Researcher: The target is a methylated-DNA-[protein]-cysteine S-methyltransferase DNA binding domain-containing protein from Actinomycetes, possibly just one domain of it.

Target sequence: MTSLEQPPDSAPGRDPAGFGGLVAAVVRAIPAGRVLSYGDIAELLERGGPRQVAAVMAAGAPGTAGWPWWRVVRADGSLPERLRPAALAEYRAEGTPLRAAADRPDMRRARWTPDAGELGELDRLHAALSVRRDPMDA

Starting nanobody sequence: QVQLQESGGGLVQAGGSLRLSCAASAADFYKLRVGWYRQAPGKERAAAAAASSFGRTKAADSVKGRFTISRDNAKNTVYLQMNSLKPEDTAVYYCAASRQYNLEPDYWGQGTQVTVSS

This is the structural model for those sequences.
């Protein structure tokens, strides 16, 4: 029994201005029927990498209200085996394009490509915290 | 697995325009960050413009406002529209690509010469 266990410090709702909060904002913006990989989120944020994004997703485990956790997947569209049945139910409900085997999203078709307005909104969310350097910014 | 081939280079007068194209042979072109680099004789290769896998674009300060990168994922093609060209833009221009969020290119084209005469 771990009745004295404290919640993880990296939970999305506990640090909205930090990296966890930025990841949560992107995740909540993913439209129904679309997905992003961990690497996609890191690229949109221009911060961190897929492992850091995965850590935020793990801290905000399924069951957090309003969190569309199934819309964030590995690069090949997969999720941990224990989550797959619940995720597949959500994909079917949302019309997410699936691979022929119907076991995971077809990333070529299901990947969210934000439009210019959506990209602008995401840029506004993390302009002050974007510390990752692109060769063009040198 | 990724092959890049540039075209459209040549000789142009100062103040003129030129459009470079880069044909990519890649299974998942849409996932790649793409860009244009240039190298003048005796100089280090330097970034000129880049486009993320989501279509976000950036340009080096030296070419900002004059060069525009674009991409057509349906045609696996990257473009560089170069306007208001100057003699200092004379260089071999390389198409480059990298995996997502990587800042350094993983793949390079052979280059195409651009010469801007005064």
């Amino acid at each position: 029994m771990t009745s004295l266990e404290q919640p993880p410090d990296s939970a999305p709702g506990r640090d909205p201005a930090g990296f966890g909060g930025l990841v949560a904002a992107v995740v909540r913006a993913i439209p129904a029927g679309r997905v992003l990989s961990y690497g996609d989120i890191a690229e949109l944020l221009e911060r961190g990498g897929p492992r850091q994004v995965a850590a935020v997703m793990a801290a905000g485990a399924p069951g957090t209200a309003g969190w569309p956790w199934w819309r964030v997947v590995r690069a090949d569209g997969s999720l941990p085996e224990r989550l797959r049945p619940a995720a597949l139910a959500e994909y079917r409900a949302e019309g997410t394009p699936l691979r022929a085997a119907a076991d995971r999203p077809d990333m070529r078709r299901a990947r969210w490509t934000p439009d210019a307005g959506e990209l602008g909104e995401l840029d506004r969310l993390h302009a002050a915290l974007s510390v990752r350097r692109d060769p063009m910014d040198a | 697995q990724v092959q890049l081939q540039e075209s459209g280079g040549g000789l142009v007068q100062a103040g003129g325009s030129l459009r470079l194209s880069c044909a990519a042979s890649a299974a998942d072109f849409y996932k790649l960050r793409v860009g244009w680099y240039r190298q003048a004789p005796g100089k280090e290769r330097a970034a000129a413009a880049a486009a993320s896998s989501f279509g976000r674009t950036k340009a080096a300060d030296s070419v900002k406002g004059r060069f525009t990168i674009s991409r057509d994922n349906a045609k696996n093609t990257v473009y560089l529209q170069m306007n208001s060209l100057k003699p200092e833009d004379t260089a071999v221009y390389y198409c480059a690509a990298s995996r997502q969020y990587n800042l350094e290119p993983d793949y390079w084209g052979q280059g195409t010469q651009v010469t801007v005469s005064s």

All structures and binding effects here are computed predictions, not experimental measurements.

Numbering each chain sequentially, what does S52D in the binder's CDR2 do?

Modeller: It is predicted to improve binding. Ser52 only grazes the target's Glu43, whereas Asp52 packs against it, despite their like charges. The pose shifts, and the binder's Arg56 gains a hydrogen bond to the Glu43 backbone, so the benefit may be indirect. This becomes the working design.

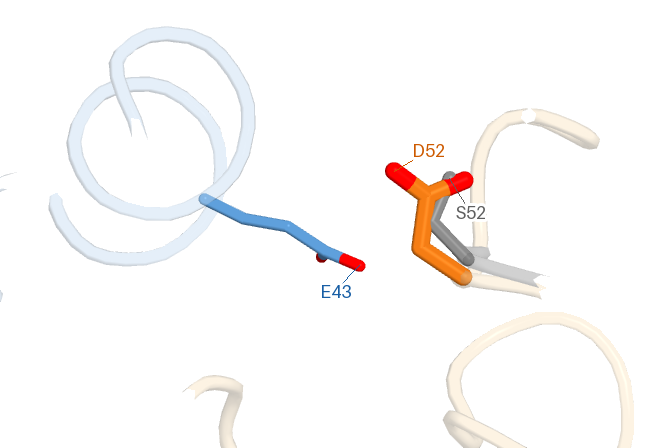
S52D beside the target's Glu43, with the old side chain gray, the new one orange and target residues blue. In every panel, a dashed line is a polar contact in that particular model; some don't hold up in repeat predictions, and the text doesn't count them.

Researcher: What about F54L in CDR2 with Y101D in CDR3?

Modeller: The pair is predicted to be very harmful, and is dropped. Phe54 had rested against the target's Leu36, Asp40, Glu43, Leu44, Arg111 and Pro114, and Tyr101 against its Ala42, Glu43, Glu46 and Arg47. Now no reliable pose emerges. Leucine may cover too little surface, or aspartate may be repelled by the glutamates.

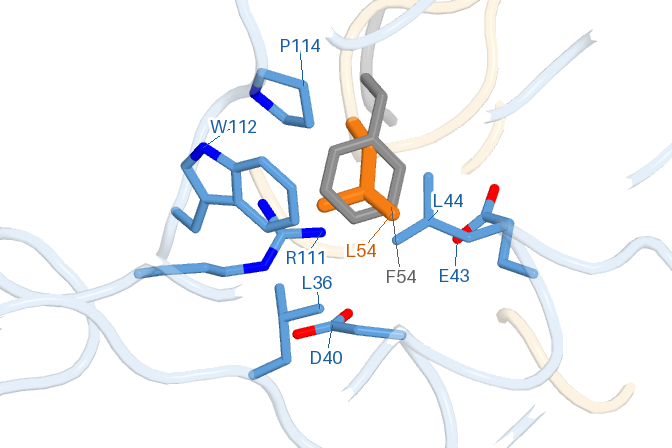
F54L among the target's Leu36, Asp40, Glu43, Leu44, Arg111 and Pro114.

Researcher: And A59I in CDR2 with Y101K?

Modeller: Predicted binding is much weaker, so neither is kept. Binder position 59 has no lasting target contact either way. Lys101 still touches the target's Glu43 and Glu46, but loses tyrosine's packing on Ala42 and Arg47 and its hydrogen bonds to the backbone of Arg47 and Gly48. Those losses may matter, though A59I could also contribute.

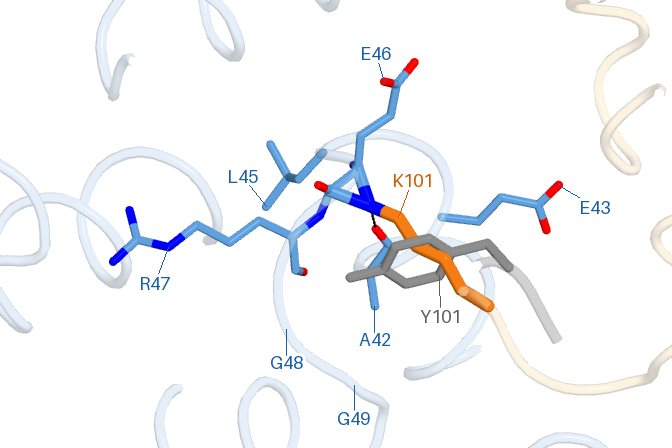
Y101K near the target's Ala42, Glu43, Glu46, Arg47 and Gly48.

Researcher: How does Y30W in CDR1 fare with N102G in CDR3?

Modeller: Together they are predicted to boost binding. Tyr30 lies against the target's Arg108 and Arg111, and the larger tryptophan also reaches Met107, a plausible fit for a broad aromatic ring. Neither Asn102 nor Gly102 contacts the target steadily. The pose shifts, and the binder's Tyr101 stops packing on Ala42 and Arg47. The credit cannot be divided, and both join the working design.

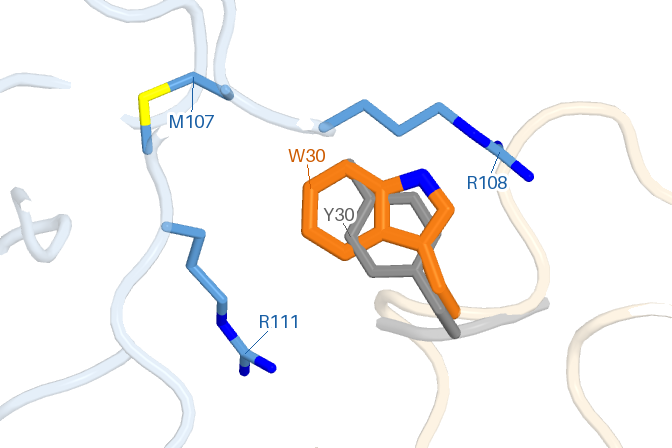
Y30W beside the target's Met107, Arg108 and Arg111.

Researcher: What happens with S53K and R56S, both in CDR2?

Modeller: They are predicted to impair binding severely, and are discarded. Ser53 had hydrogen-bonded to the target's Glu43 and Arg111 through both backbone and side chain. Arg56 had bonded to the backbone of Glu43 and Leu44 while packing on Leu44 and Leu119. The variant has no trustworthy pose. Lysine may crowd the first site, and serine is probably too short for the second.

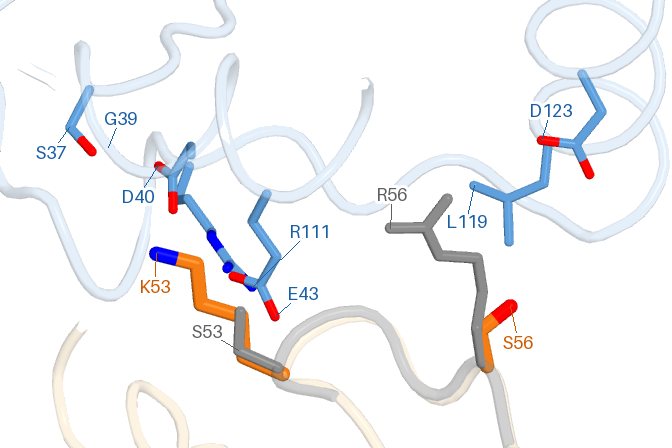
S53K and R56S laid onto the working design's pose, near the target's Glu43, Arg111 and Leu119.

Researcher: Back at position 52, what does D52Y do?

Modeller: It is predicted to diminish binding greatly, so Asp52 stays. Tyrosine removes the like-charge pairing with the target's Glu43, still packs there, and hydrogen-bonds to its Asp134. But the pose shifts: the binder's Ser53 loses its backbone bond to Arg111, and Arg56 leaves Leu119 while gaining a salt bridge with Glu46. The bulky ring seems to displace more useful contacts than it adds.

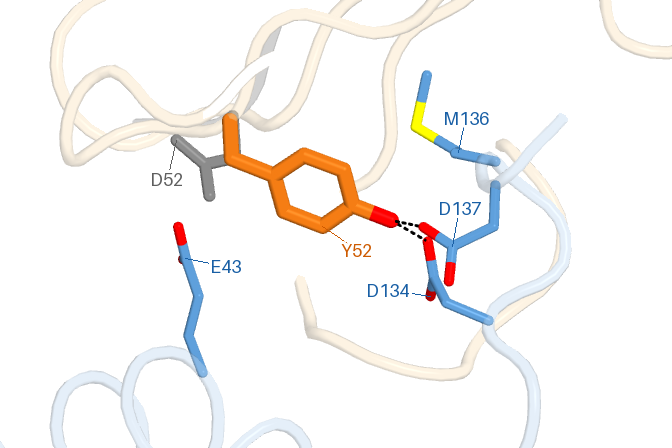
D52Y with the target's Glu43 and Asp134.

Researcher: What about S53Q with R56K?

Modeller: Predicted binding is far weaker, and the working design stands. No dependable pose remains. Glutamine may be too long for serine's place between the target's Glu43 and Arg111. Lysine keeps the positive charge but lacks arginine's several hydrogen-bond donors. Either could be responsible.

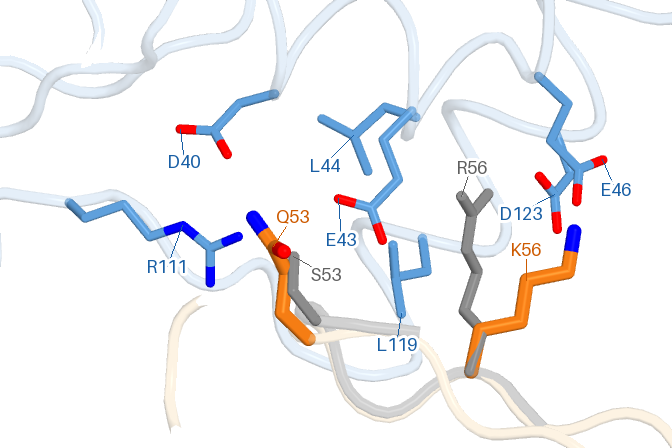
S53Q and R56K laid onto the working design's pose, near the target's Glu43, Leu44, Arg111 and Leu119.

Researcher: And K31F in CDR1 with Q100I in CDR3?

Modeller: This design is predicted to be very harmful, and is set aside. Lys31 only brushes the target's Ala75, and Gln100 has no stable contact in the working design, yet making both hydrophobic leaves no credible pose. The contacts do not explain it.

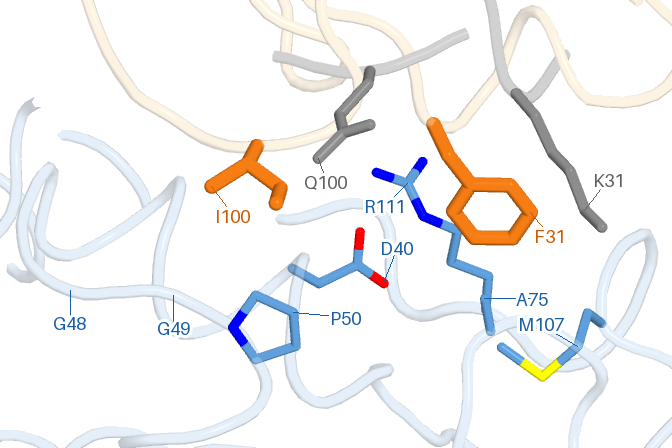
K31F and Q100I, with target residues including Asp40, Pro50 and Ala75.

Researcher: What does Y101R do alone?

Modeller: It is predicted to be harmless, with no clear gain, so Tyr101 stays. Tyrosine packs on the target's Glu43 and Glu46 and bonds to the Glu46 backbone. Arginine instead packs on Pro8, Glu46 and Arg47 and bonds to the backbone of Gln6 and Gly48, while the binder's Arg56 gains a salt bridge with Glu46. One set of contacts apparently substitutes for the other.

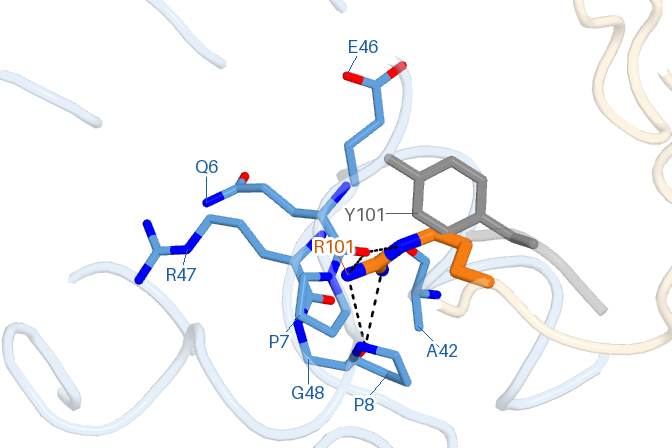
Y101R among the target's Gln6, Pro8, Glu46, Arg47 and Gly48.

Researcher: How about F54P with R56Y?

Modeller: They are predicted to impair binding sharply, and neither is carried forward. The complex has no reliable pose. Proline cannot supply Phe54's broad packing surface and may distort CDR2, while tyrosine is unlikely to reproduce Arg56's bonds to the target backbone.

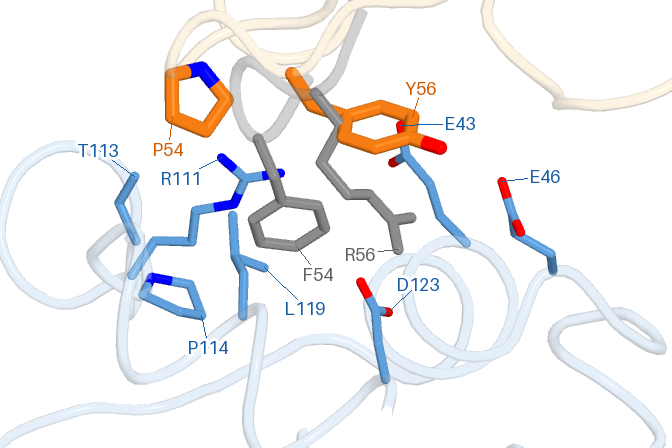
F54P and R56Y laid onto the working design's pose, near the target's Glu43, Arg111, Pro114 and Leu119.

Researcher: And R33K in CDR1 with R56I?

Modeller: Predicted binding is much weaker, leaving the working design unchanged. Arg33 had packed on the target's Glu43 and formed a salt bridge with it. Lysine might do likewise, but isoleucine's side chain cannot replace Arg56's hydrogen bonds. With no convincing pose, the effects cannot be separated.

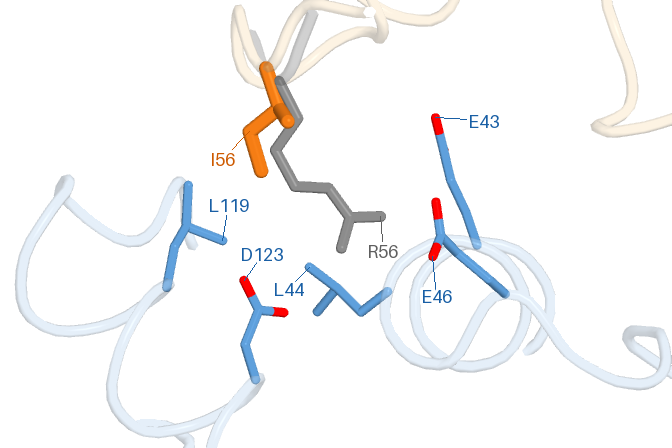
R56I laid onto the working design's pose, near the target's Glu43, Leu44 and Leu119.

Researcher: What about F54L with R56P?

Modeller: This pair is predicted to diminish binding drastically, and is dropped. It yields no dependable pose. Both original residues pack on the target's Leu44, so shrinking them together may strip that patch, and proline also restricts the loop's backbone.

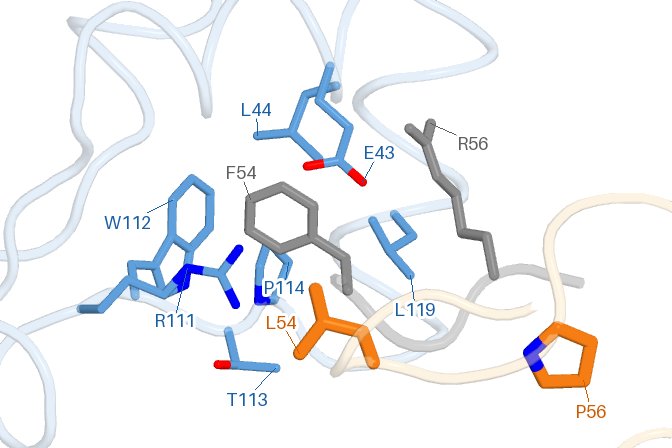
F54L and R56P laid onto the working design's pose, near the target's Leu44, Arg111, Pro114 and Leu119.

Researcher: What does R56H do by itself?

Modeller: That single replacement is predicted to be very harmful, so Arg56 stays. No reliable pose survives. Histidine is shorter and mostly uncharged, and probably cannot bond to the backbone of the target's Glu43 and Leu44 while reaching Leu119. Losing Arg56 could therefore account for the paired designs that replace it, whatever their other replacements do.

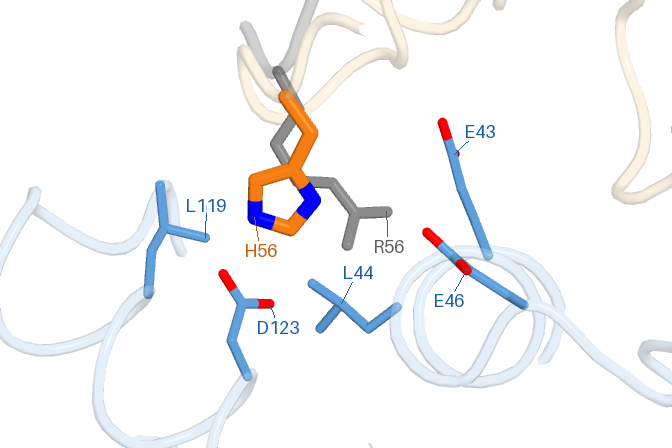
R56H near the target's Glu43, Leu44 and Leu119.

Researcher: How does K31R in CDR1 fare with L103G in CDR3?

Modeller: The combination is predicted to be helpful. Where Lys31 only skims the target's Ala75, Arg31 hydrogen-bonds to its backbone. Leu103 has no steady contact, while Gly103 lightly touches the target's Met1, Glu5 and Pro8. The binder's Tyr101 gains packing on Glu5 and loses its bond to the Glu46 backbone. Arginine's reach or glycine's flexibility could explain the gain, and both enter the working design.

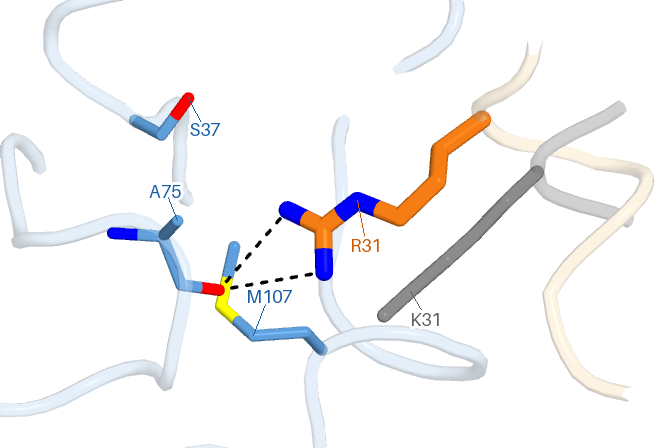
K31R with the target's Ser37, Ala75 and Met107.

Researcher: And S53Q with G102R?

Modeller: Predicted binding is far weaker, and neither is kept. Gly102 had been making a backbone hydrogen bond to the target's Glu5, and Ser53 its bonds to Glu43 and Arg111. The variant has no trustworthy pose. Either larger side chain could disrupt those close approaches.

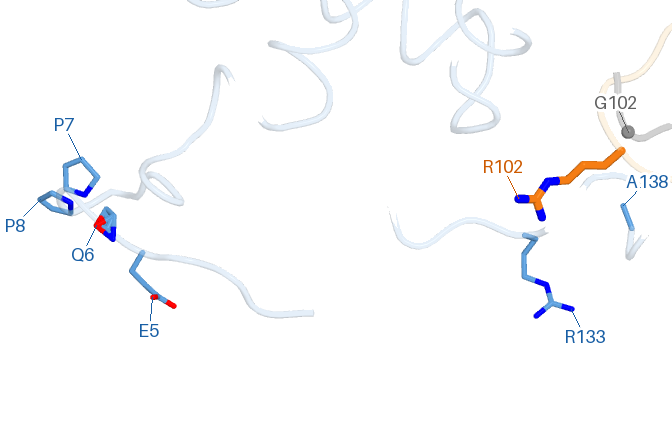
G102R near the target's Glu5, Gln6, Pro7 and Pro8.

Researcher: Which design is best overall?

Modeller: The one carrying Y30W, K31R, S52D, N102G and L103G. Its predicted binding is much stronger than the starting nanobody's, and its interface is modelled with confidence.

Final sequence: QVQLQESGGGLVQAGGSLRLSCAASAADFWRLRVGWYRQAPGKERAAAAAADSFGRTKAADSVKGRFTISRDNAKNTVYLQMNSLKPEDTAVYYCAASRQYGGEPDYWGQGTQVTVSS

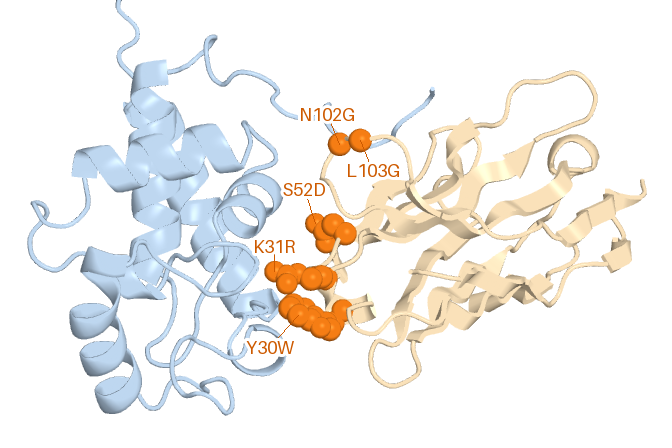
The final complex, with the target pale blue, the binder pale orange and side chains that differ from the start as orange spheres.

Researcher: What does this target want from a binder?

Modeller: The predictions favor a CDR2 fitted around the target's Glu43, Leu44 and Arg111. That means aspartate at binder position 52, a small hydrogen-bonding serine at 53, a broad aromatic at 54, and arginine at 56 to bond with backbone and pack against leucines. The evidence is firmest for 52 and 56, since 53 and 54 change only in pairs.

In CDR1, they favor tryptophan at 30 against the target's Met107, Arg108 and Arg111, arginine at 31 for its Ala75 backbone, and keeping Arg33 paired with Glu43. In CDR3, tyrosine or arginine suits 101, and glycines at 102 and 103 sit by the target's N-terminus, although the gains at 30, 31, 102 and 103 all come from paired replacements.

The predictions argue against a bulky ring at 52, replacing Arg56, and probably lengthening 53 or shrinking 54. Charge alone is a poor guide here: the favored Asp52 sits right beside a glutamate.